# Side-chain swaps in a nanobody against an aldo/keto reductase

The target is an aldo/keto reductase from Methanobacteriaceae, possibly just one domain of it: MKKLGFGLMRLPLFDEGDYSSVNQDLVNQMVDLFMDNGFNYFDTGYVYLGGNSEKSFRKAVVERYSRDSYVIADKLPLFDFEDVGQMQVIFDKQLERCGVDYFDYYLLHNVSTMNSANFIKLIPLNLLGI

The starting nanobody, numbered sequentially along its chain: QVQLVESGGGLVQPGGSLRLSCVASGFTDGIYLTNWFRQAPGKEREFVAGVLDLDDVTYYADSVKGRFTVSRDDAKNTVYLQMNSLKPEDTGVYYCKRSSLGSLSSLWGQGTQVTVSS

Structure prediction before any mutation:
């Protein structure tokens, strides 16, 4: 059986030039259809729609469905970080934006375009444990 | 050409304030992490503070928390470092460093001198 997920990288916008113009009513309807068909896997990212993807997920799913009814995957954006603390503040911001206490999956964004061994050295186990 | 130019350094007495600027030019539209570093004579370059383009996601070294504030002005392609309650230990050359999304490499500015002494 194929696994189907709801990706929040591209959402309906009232103004295609304005990432804050998410048509939230339409997103909510798309989520309801997805959930009504027995699916529950969602995927978002820190940089998606300038941060509005994570906020839209909060409004459409977290505020409207019980935590045990869905699965959420988020991603760490890849920069030349100086300190694990920089990753931690991003992770904490993502929890806040999404309105969740934890992610079911937390991925490395664009790992295929970077040396994965170096990136793994920078991600502490406690970040993944939170 | 792509470059970062720091300015705003100078000589200041202990307890004083300075605001440094990091002006970016020639960068494409994108999402950037901009970090401030400093280097005292004979010492290694050390991280001071950083800001990520999206939201006010900032991070500070313990030695400057509560005294320094990093901010952005996107219209001017500029990142600022407001330095208050300056101490002699803050003396050094201050550099900004910028990396783009998906890159483990960065571009450095040439630095601006900050001297804190009576």
């Amino acid at each position: 059986m194929k696994k189907l997920g709801f990706g929040l990288m591209r959402l309906p916008l009232f103004d295609e030039g304005d990432y804050s113009s998410v048509n939230q009513d339409l997103v909510n309807q798309m989520v309801d259809l997805f959930m009504d068909n027995g699916f529950n896997y969602f995927d978002t990212g820190y940089v998606y729609l300038g941060g509005n993807s994570e906020k839209s997920f909060r409004k459409a799913v977290v505020e409207r469905y019980s935590r045990d009814s869905y699965v959420i995957a988020d991603k760490l954006p890849l920069f030349d970080f100086e300190d694990v603390g920089q990753m931690q503040v991003i992770f904490d911001k993502q929890l806040e934006r999404c309105g969740v206490d934890y992610f079911d999956y937390y991925l490395l964004h664009n790992v295929s375009t970077m040396n994965s061994a170096n990136f793994i050295k920078l991600i502490p186990l406690n970040l993944l444990g939170i | 050409q792509v470059q970062l130019v720091e300015s705003g350094g100078g000589l200041v007495q202990p307890g004083g304030s300075l605001r440094l600027s990091c002006v970016a030019s020639g960068f494409t539209d994108g999402i950037y992490l901009t970090n401030w570093f400093r280097q005292a004579p004979g010492k290694e370059r050390e991280f001071v503070a950083g800001v990520l383009d999206l939201d006010d996601v900032t991070y500070y070294a313990d030695s400057v928390k509560g005294r320094f504030t990093v901010s952005r002005d996107d219209a001017k392609n500029t990142v600022y470092l407001q330095m208050n309650s300056l101490k002699p230990e803050d003396t050094g050359v201050y550099y900004c460093k910028r990396s783009s999304l998906g890159s483990l490499s960065s571009l450095w500015g040439q630095g601006t001198q900050v001297t804190v002494s009576s």

All structures and changes in binding described here come from computer prediction, with nothing measured at the bench.

Trial 1. What happens when the nanobody's Ile31 goes to Tyr in CDR1 and Thr58 to Ser in CDR2? Prediction: the result is a better predicted binder than the starting design. Ile31 rests against the target's Val47 and Phe79, whereas Tyr31 keeps only Val47. Position 58 just grazes the target's Val89 with either side chain. These contacts offer no explanation for the gain, and neither swap can be credited alone. Both enter the baseline, the best design so far.

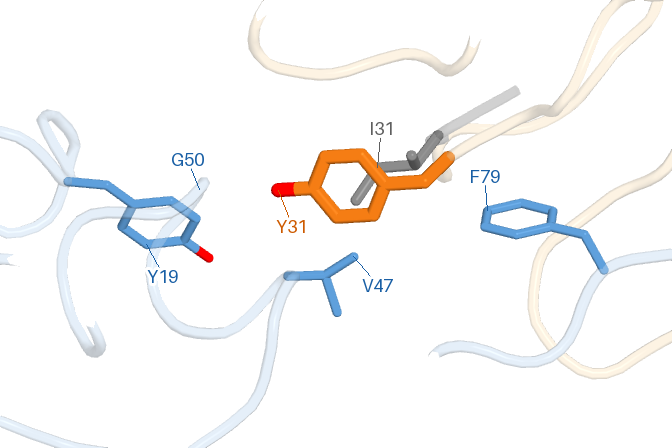
Ile31 to Tyr near Tyr19, Val47, Gly50 and Phe79, with the old side chain in gray, the new one in orange and target residues in blue. Only one of the repeated predictions is pictured each time, with dashes for its possible hydrogen bonds; the text follows the consensus of the predictions, so the two can differ.

Trial 2. How does the baseline respond to Tyr31 to Met together with Gly102 to Asp in CDR3? Prediction: the modelled interaction gets weaker. Met31 touches the target's Val47 just as Tyr did. Gly102, however, makes a backbone-to-backbone hydrogen bond with the target's Leu78, and Asp102 does not. The nanobody's Ser99 also lets go of the target's Asp80, and its Leu54 of Val47. A disturbed CDR3 backbone is the likelier cause, and the baseline stays as it is.

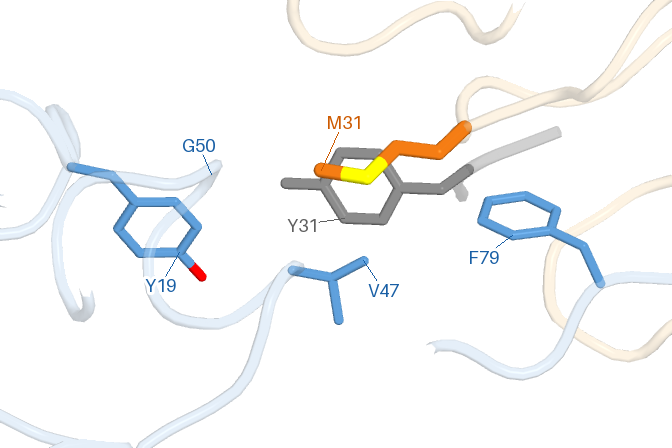
Tyr31 to Met, with the target's Tyr19, Val47, Gly50 and Phe79.

Trial 3. What about Asn35 to Ser in CDR1, paired with Ser100 to Gly in CDR3? Prediction: predicted affinity is lower. Asn35 hydrogen-bonds to the target's Gln86, and the shorter serine hardly reaches that residue. Position 100 only skims the target's Leu78 and Phe79 before and after. The missing hydrogen bond is a plausible reason, although glycine could also loosen the loop. Neither swap is kept.

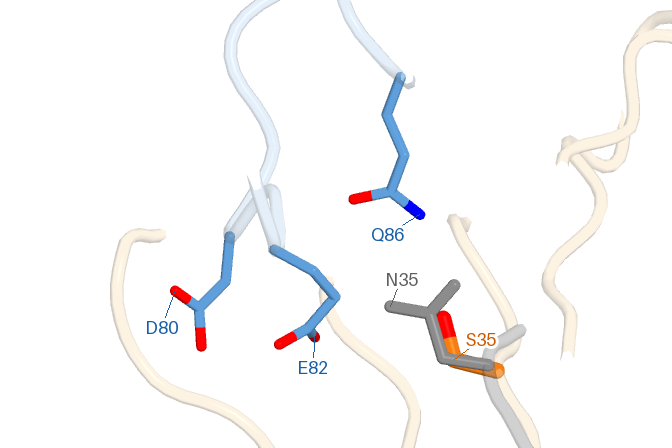
Asn35 to Ser, with the target's Asp80, Glu82 and Gln86.

Trial 4. What follows from Lys97 to Ile and Leu104 to Ile, both in CDR3? Prediction: the predicted effect is negative. Lys97 forms salt bridges with the target's Asp80 and Glu82, while the uncharged Ile97 finds no lasting partner. Position 104 lies against the target's Asn115 as either isomer. This acidic loop probably wants a positive charge facing it, so the lysine looks like the costlier loss. The baseline holds.

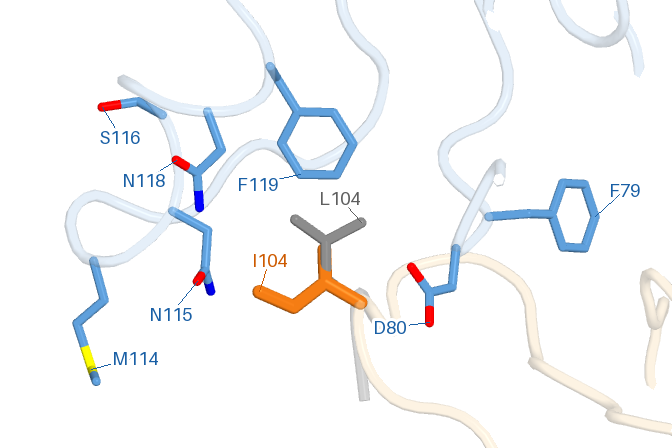
Leu104 to Ile, with target residues including Met114, Asn115 and Phe119.

Trial 5. What does Gly102 to Ala do by itself? Prediction: it makes a poorer predicted binder. The backbone hydrogen bond to the target's Leu78 disappears, and the nanobody's Ser99 stops packing against Asp80. Glycine fits tight spaces and adopts backbone angles that other residues find difficult. Since Ala and Asp both lose the same bond, the loop seems to need one of those properties here. Gly102 stays.

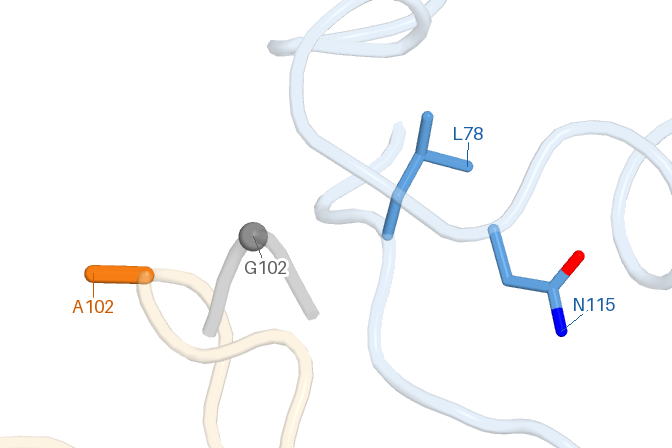
Gly102 to Ala, with the target's Leu78 and Asn115.

Trial 6. How does Tyr59 to Asn in CDR2 fare? Prediction: the modelled interaction weakens. Tyr59 lies across the target's Gly85, Gln86 and Val89 at the start of a helix, and reaches on to touch and hydrogen-bond with Asp83. Asn59 keeps the helix contacts but loses Asp83 entirely. Asparagine can donate hydrogen bonds too, so the problem is probably its shorter reach. The swap is dropped.

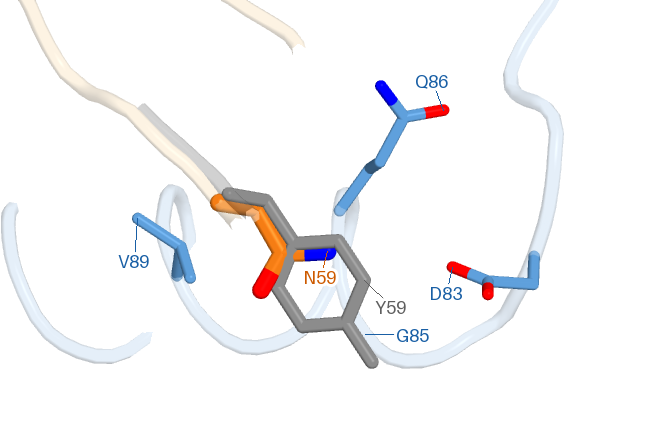
Tyr59 to Asn, with the target's Asp83, Gly85, Gln86 and Val89.

Trial 7. What comes of combining Asn35 to Gly with Leu101 to Pro in CDR3? Prediction: predicted affinity is far lower. Gly35 has no side chain to bond with the target's Gln86. Leu101 covers a hydrophobic patch made of the target's Val47, Pro77 and Phe79, of which the compact proline touches only Phe79. New contacts elsewhere, including a hydrogen bond from the nanobody's Lys97 to the target's Asp80 backbone, evidently do not compensate. Either swap could contribute, and both are discarded.

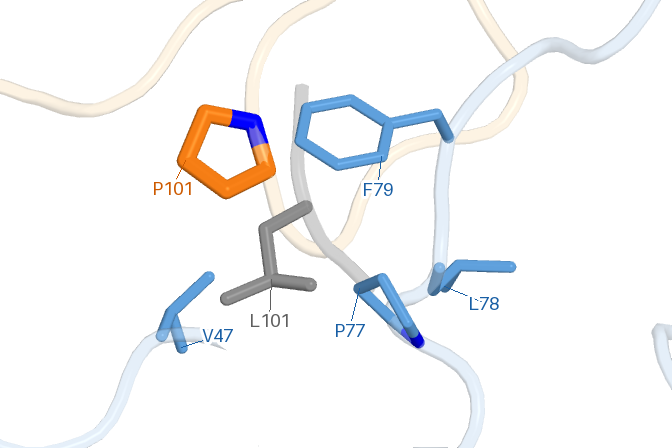
Leu101 to Pro, with the target's Val47, Pro77, Leu78 and Phe79.

Trial 8. What is the effect of Val57 to Leu in CDR2? Prediction: the modelled interaction gets stronger. Val57 sits on Val89 and Lys93 of the target's helix. Leucine, one carbon longer, keeps those and extends to Ile90 and Tyr46, though the nanobody's Leu54 slips off Val47. Fuller coverage of this largely nonpolar surface is the likely benefit. Leu57 joins the baseline.

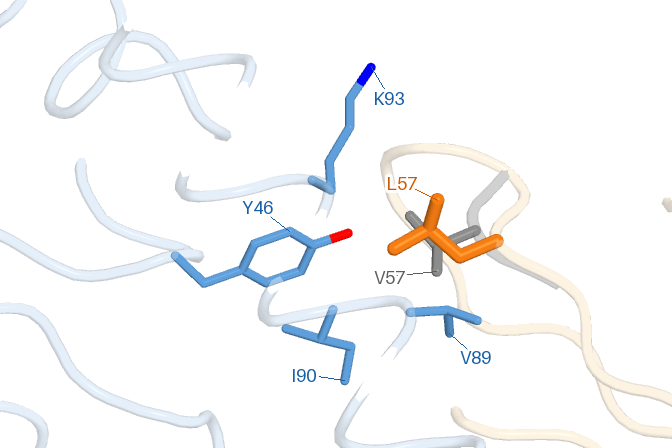
Val57 to Leu, with the target's Tyr46, Val89, Ile90 and Lys93.

Trial 9. And Leu57 to Phe at the same position? Prediction: this is a poorer predicted binder. The ring holds on to the target's Val89 and Ile90 but trades Tyr46 and Lys93 for Gln86, and the nanobody's Leu52 loses touch with Ile90. Phenylalanine is hydrophobic as well, which suggests that its size or flat shape suits the site less well. The baseline keeps leucine.

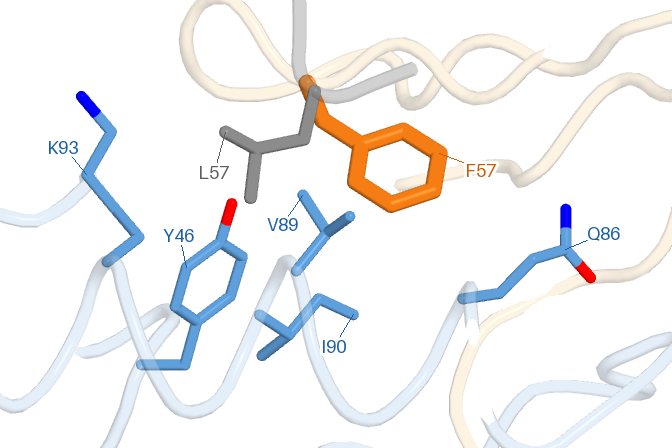
Leu57 to Phe, with the target's Tyr46, Gln86, Val89, Ile90 and Lys93.

Trial 10. What happens with Leu33 to Trp in CDR1 plus Leu101 to Tyr? Prediction: predicted affinity is higher. Leu33 touches the target's Phe79 and Phe81. Trp33 gives up Phe81 but spans from Phe79 to Gln86, Val89 and Ile90 on the helix, while Tyr101 covers the same Val47, Pro77 and Phe79 as leucine. The nanobody's Leu54 gains a backbone hydrogen bond to the target's Tyr46, and its Lys97 loses the salt bridge to Asp80. Broader aromatic packing may explain the gain, though the swaps cannot be separated. Both are carried forward.

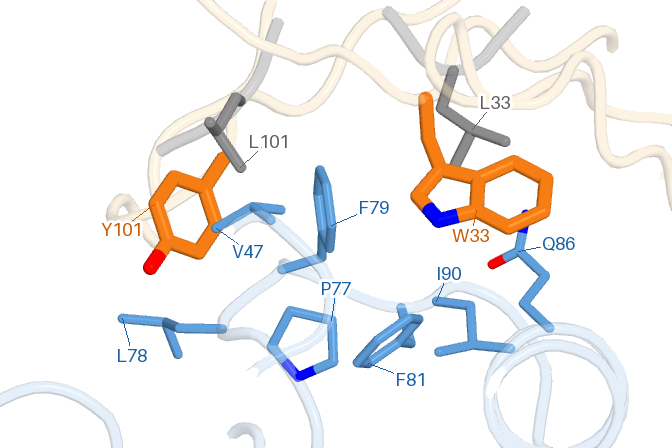
Leu33 to Trp and Leu101 to Tyr, with target residues including Val47, Pro77, Phe79, Gln86 and Ile90.

Trial 11. What does Tyr32 to Leu in CDR1 bring? Prediction: the predicted effect is negative. Tyr32 only brushes the target's Phe79, whereas Leu32 settles against Tyr46 and Pro77. The nanobody shifts on the target, however, and despite some new contacts its Tyr31 leaves Val47, Trp33 leaves Phe79 and Asn35 stops packing on Glu82. Tyr32 may matter mainly by holding its neighbours in position, and it remains in the baseline.

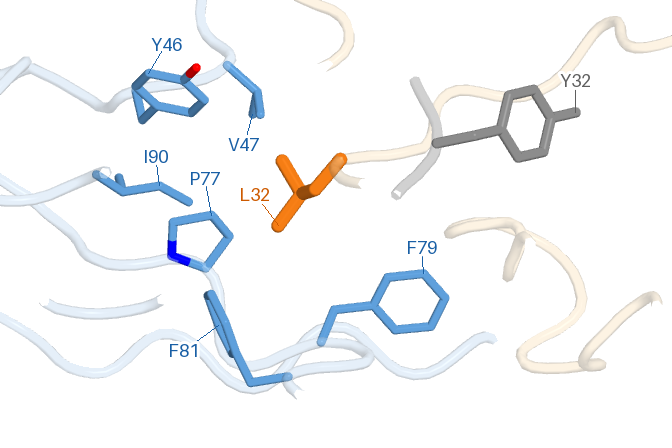
Tyr32 to Leu, with target residues including Tyr46, Pro77 and Phe79.

Trial 12. How about Tyr32 to Thr alongside Asp55 to Val in CDR2? Prediction: the modelled interaction gets much weaker. Thr32 is as marginal a contact as the tyrosine. Asp55 hydrogen-bonds to the target's Tyr46, leans on Lys93 and forms a salt bridge with Arg97, and valine does none of this. The nanobody's Leu54 also loses its hold on Tyr46. Taking an acid away from this basic spot probably hurts, though losing Tyr32 may add to the cost. Neither swap is adopted.

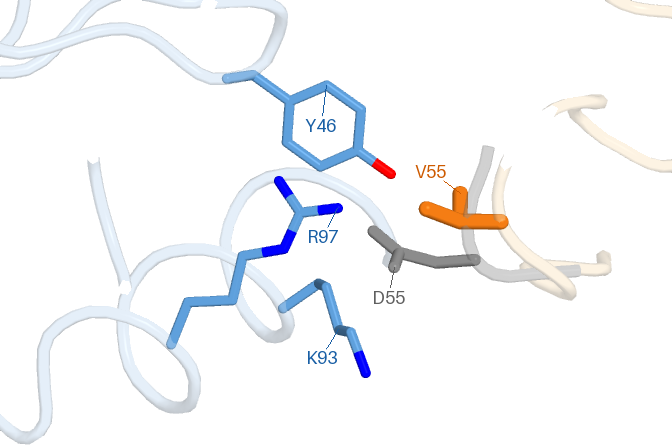
Asp55 to Val, with the target's Tyr46, Lys93 and Arg97.

Trial 13. Where do Leu57 to Gln and Leu104 to Arg lead? Prediction: they give a poorer predicted binder. Gln57 stays on the target's Lys93 but leaves the hydrophobic Val89 and Ile90. Arg104 hydrogen-bonds to the target's Asn110 in place of leucine's packing against Met114. Each swap puts a polar group where there was a nonpolar contact, which may account for the decline. The baseline is unchanged.

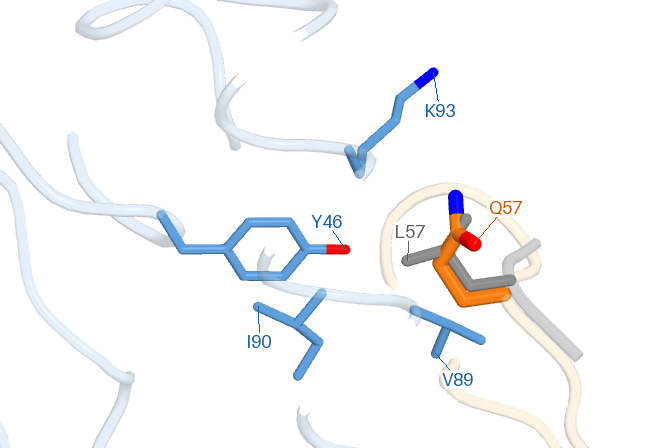
Leu57 to Gln, with the target's Tyr46, Val89, Ile90 and Lys93.

Trial 14. What results from Asn35 to His with Tyr59 to Leu? Prediction: predicted affinity falls sharply. His35 preserves the hydrogen bond to the target's Gln86 but not the packing on Glu82. Leu59 rests on the helix and, like Asn59 earlier, misses Asp83. The nanobody's Phe47 also loses Glu82, and its Ser99 loses the bond to the Asp80 backbone, although Ser103 gains a backbone bond there. A looser grip on the acidic loop is a reasonable reading. Both swaps are set aside.

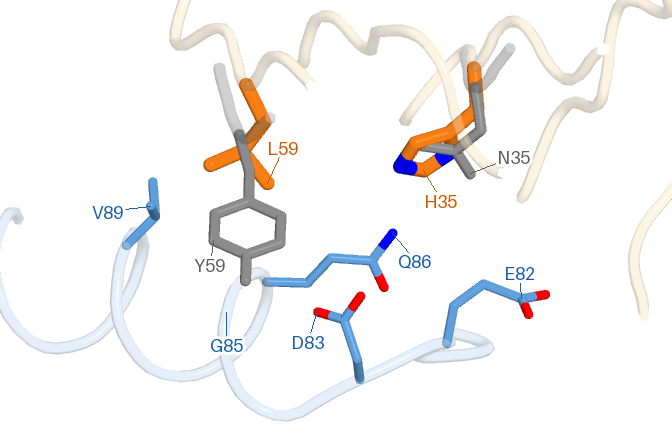
Tyr59 to Leu and Asn35 to His, with the target's Glu82, Asp83, Gly85, Gln86 and Val89.

Trial 15. What do Asn35 to Gln and Ser58 to Gln do together? Prediction: the modelled interaction is weaker. Gln35 keeps the hydrogen bond to the target's Gln86 and adds one to the Asp80 backbone, but no longer packs on Glu82. The nanobody's Trp33 leaves Val89 and Ile90, gaining Phe81 and a hydrogen bond to Gln86, while position 58 stays peripheral. The longer side chain at 35 may displace the tryptophan, costing more than the added bonds return. The baseline stands.

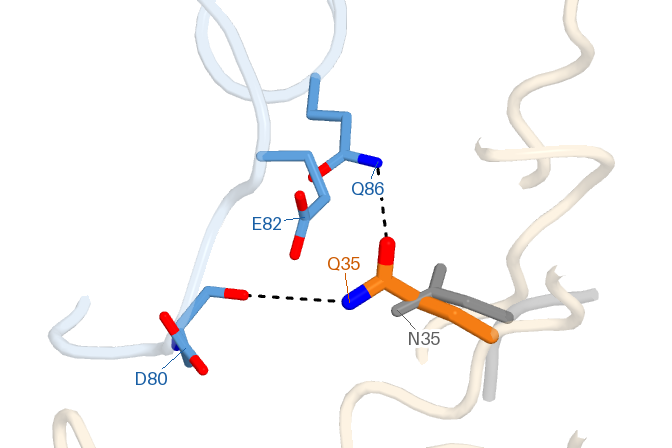
Asn35 to Gln, with the target's Asp80, Glu82 and Gln86.

Trial 16. What if Trp33 goes back to Leu and Leu57 back to Val? Prediction: the predicted effect is negative. Leu33 returns to the target's Phe79 and Phe81, giving up the helix, while Val57 touches the same residues as Leu57 does in this baseline. The nanobody's Lys97 regains its salt bridge with Asp80, but its Asp55 loses the hydrogen bond to Tyr46. The result is consistent with larger side chains filling these sites better, without isolating either. Trp33 and Leu57 are retained.

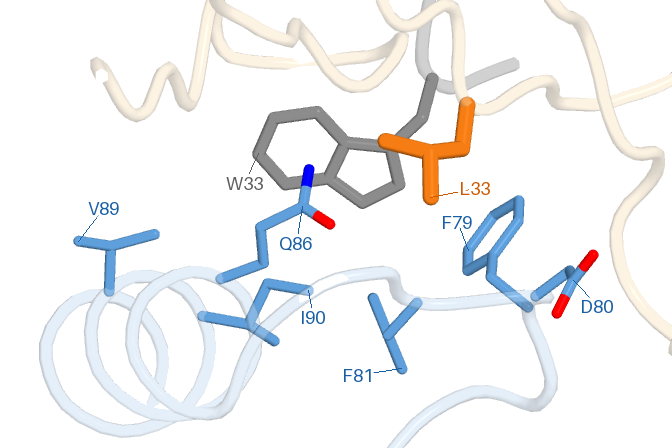
Trp33 to Leu, with target residues including Phe79, Phe81, Gln86, Val89 and Ile90.

The best design overall comes from trial 10 and carries Tyr31, Trp33, Leu57, Ser58 and Tyr101. It is a far better predicted binder than the start, with a confidently modelled interface.

Its sequence is: QVQLVESGGGLVQPGGSLRLSCVASGFTDGYYWTNWFRQAPGKEREFVAGVLDLDDLSYYADSVKGRFTVSRDDAKNTVYLQMNSLKPEDTGVYYCKRSSYGSLSSLWGQGTQVTVSS

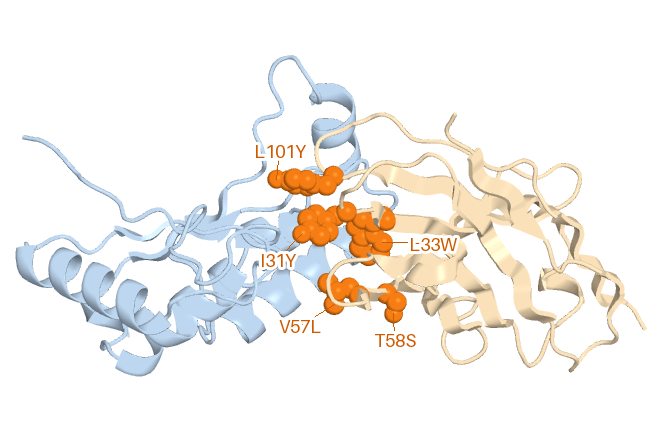
The final complex, with the target in pale blue, the nanobody in pale orange and the side chains that differ from the start as orange spheres.

So what does this target want? The predictions favor hydrophobic cover from Val47, Pro77 and Phe79 across to the helix at Val89 and Ile90. The nanobody supplies it with Trp33 and Tyr101, which arrived as a pair, helped by Tyr31, Leu52 and Leu54. At position 57, leucine is preferred over both valine and phenylalanine.

Around that surface, the predictions favor matched polar partners on the nanobody: Asp55 facing the target's Arg97, Lys97 facing Glu82, a long Tyr59 reaching Asp83, and Asn35 bonding to Gln86. They also favor glycine at 102, for the backbone bond to Leu78, and tyrosine at 32, despite its slight contact.

They argue against adding a side chain at 102 or shortening the one at 59. With less certainty, since these swaps came in pairs, they also disfavor removing the charge at 55 or 97, replacing Asn35, putting proline at 101, or making 57 and 104 polar.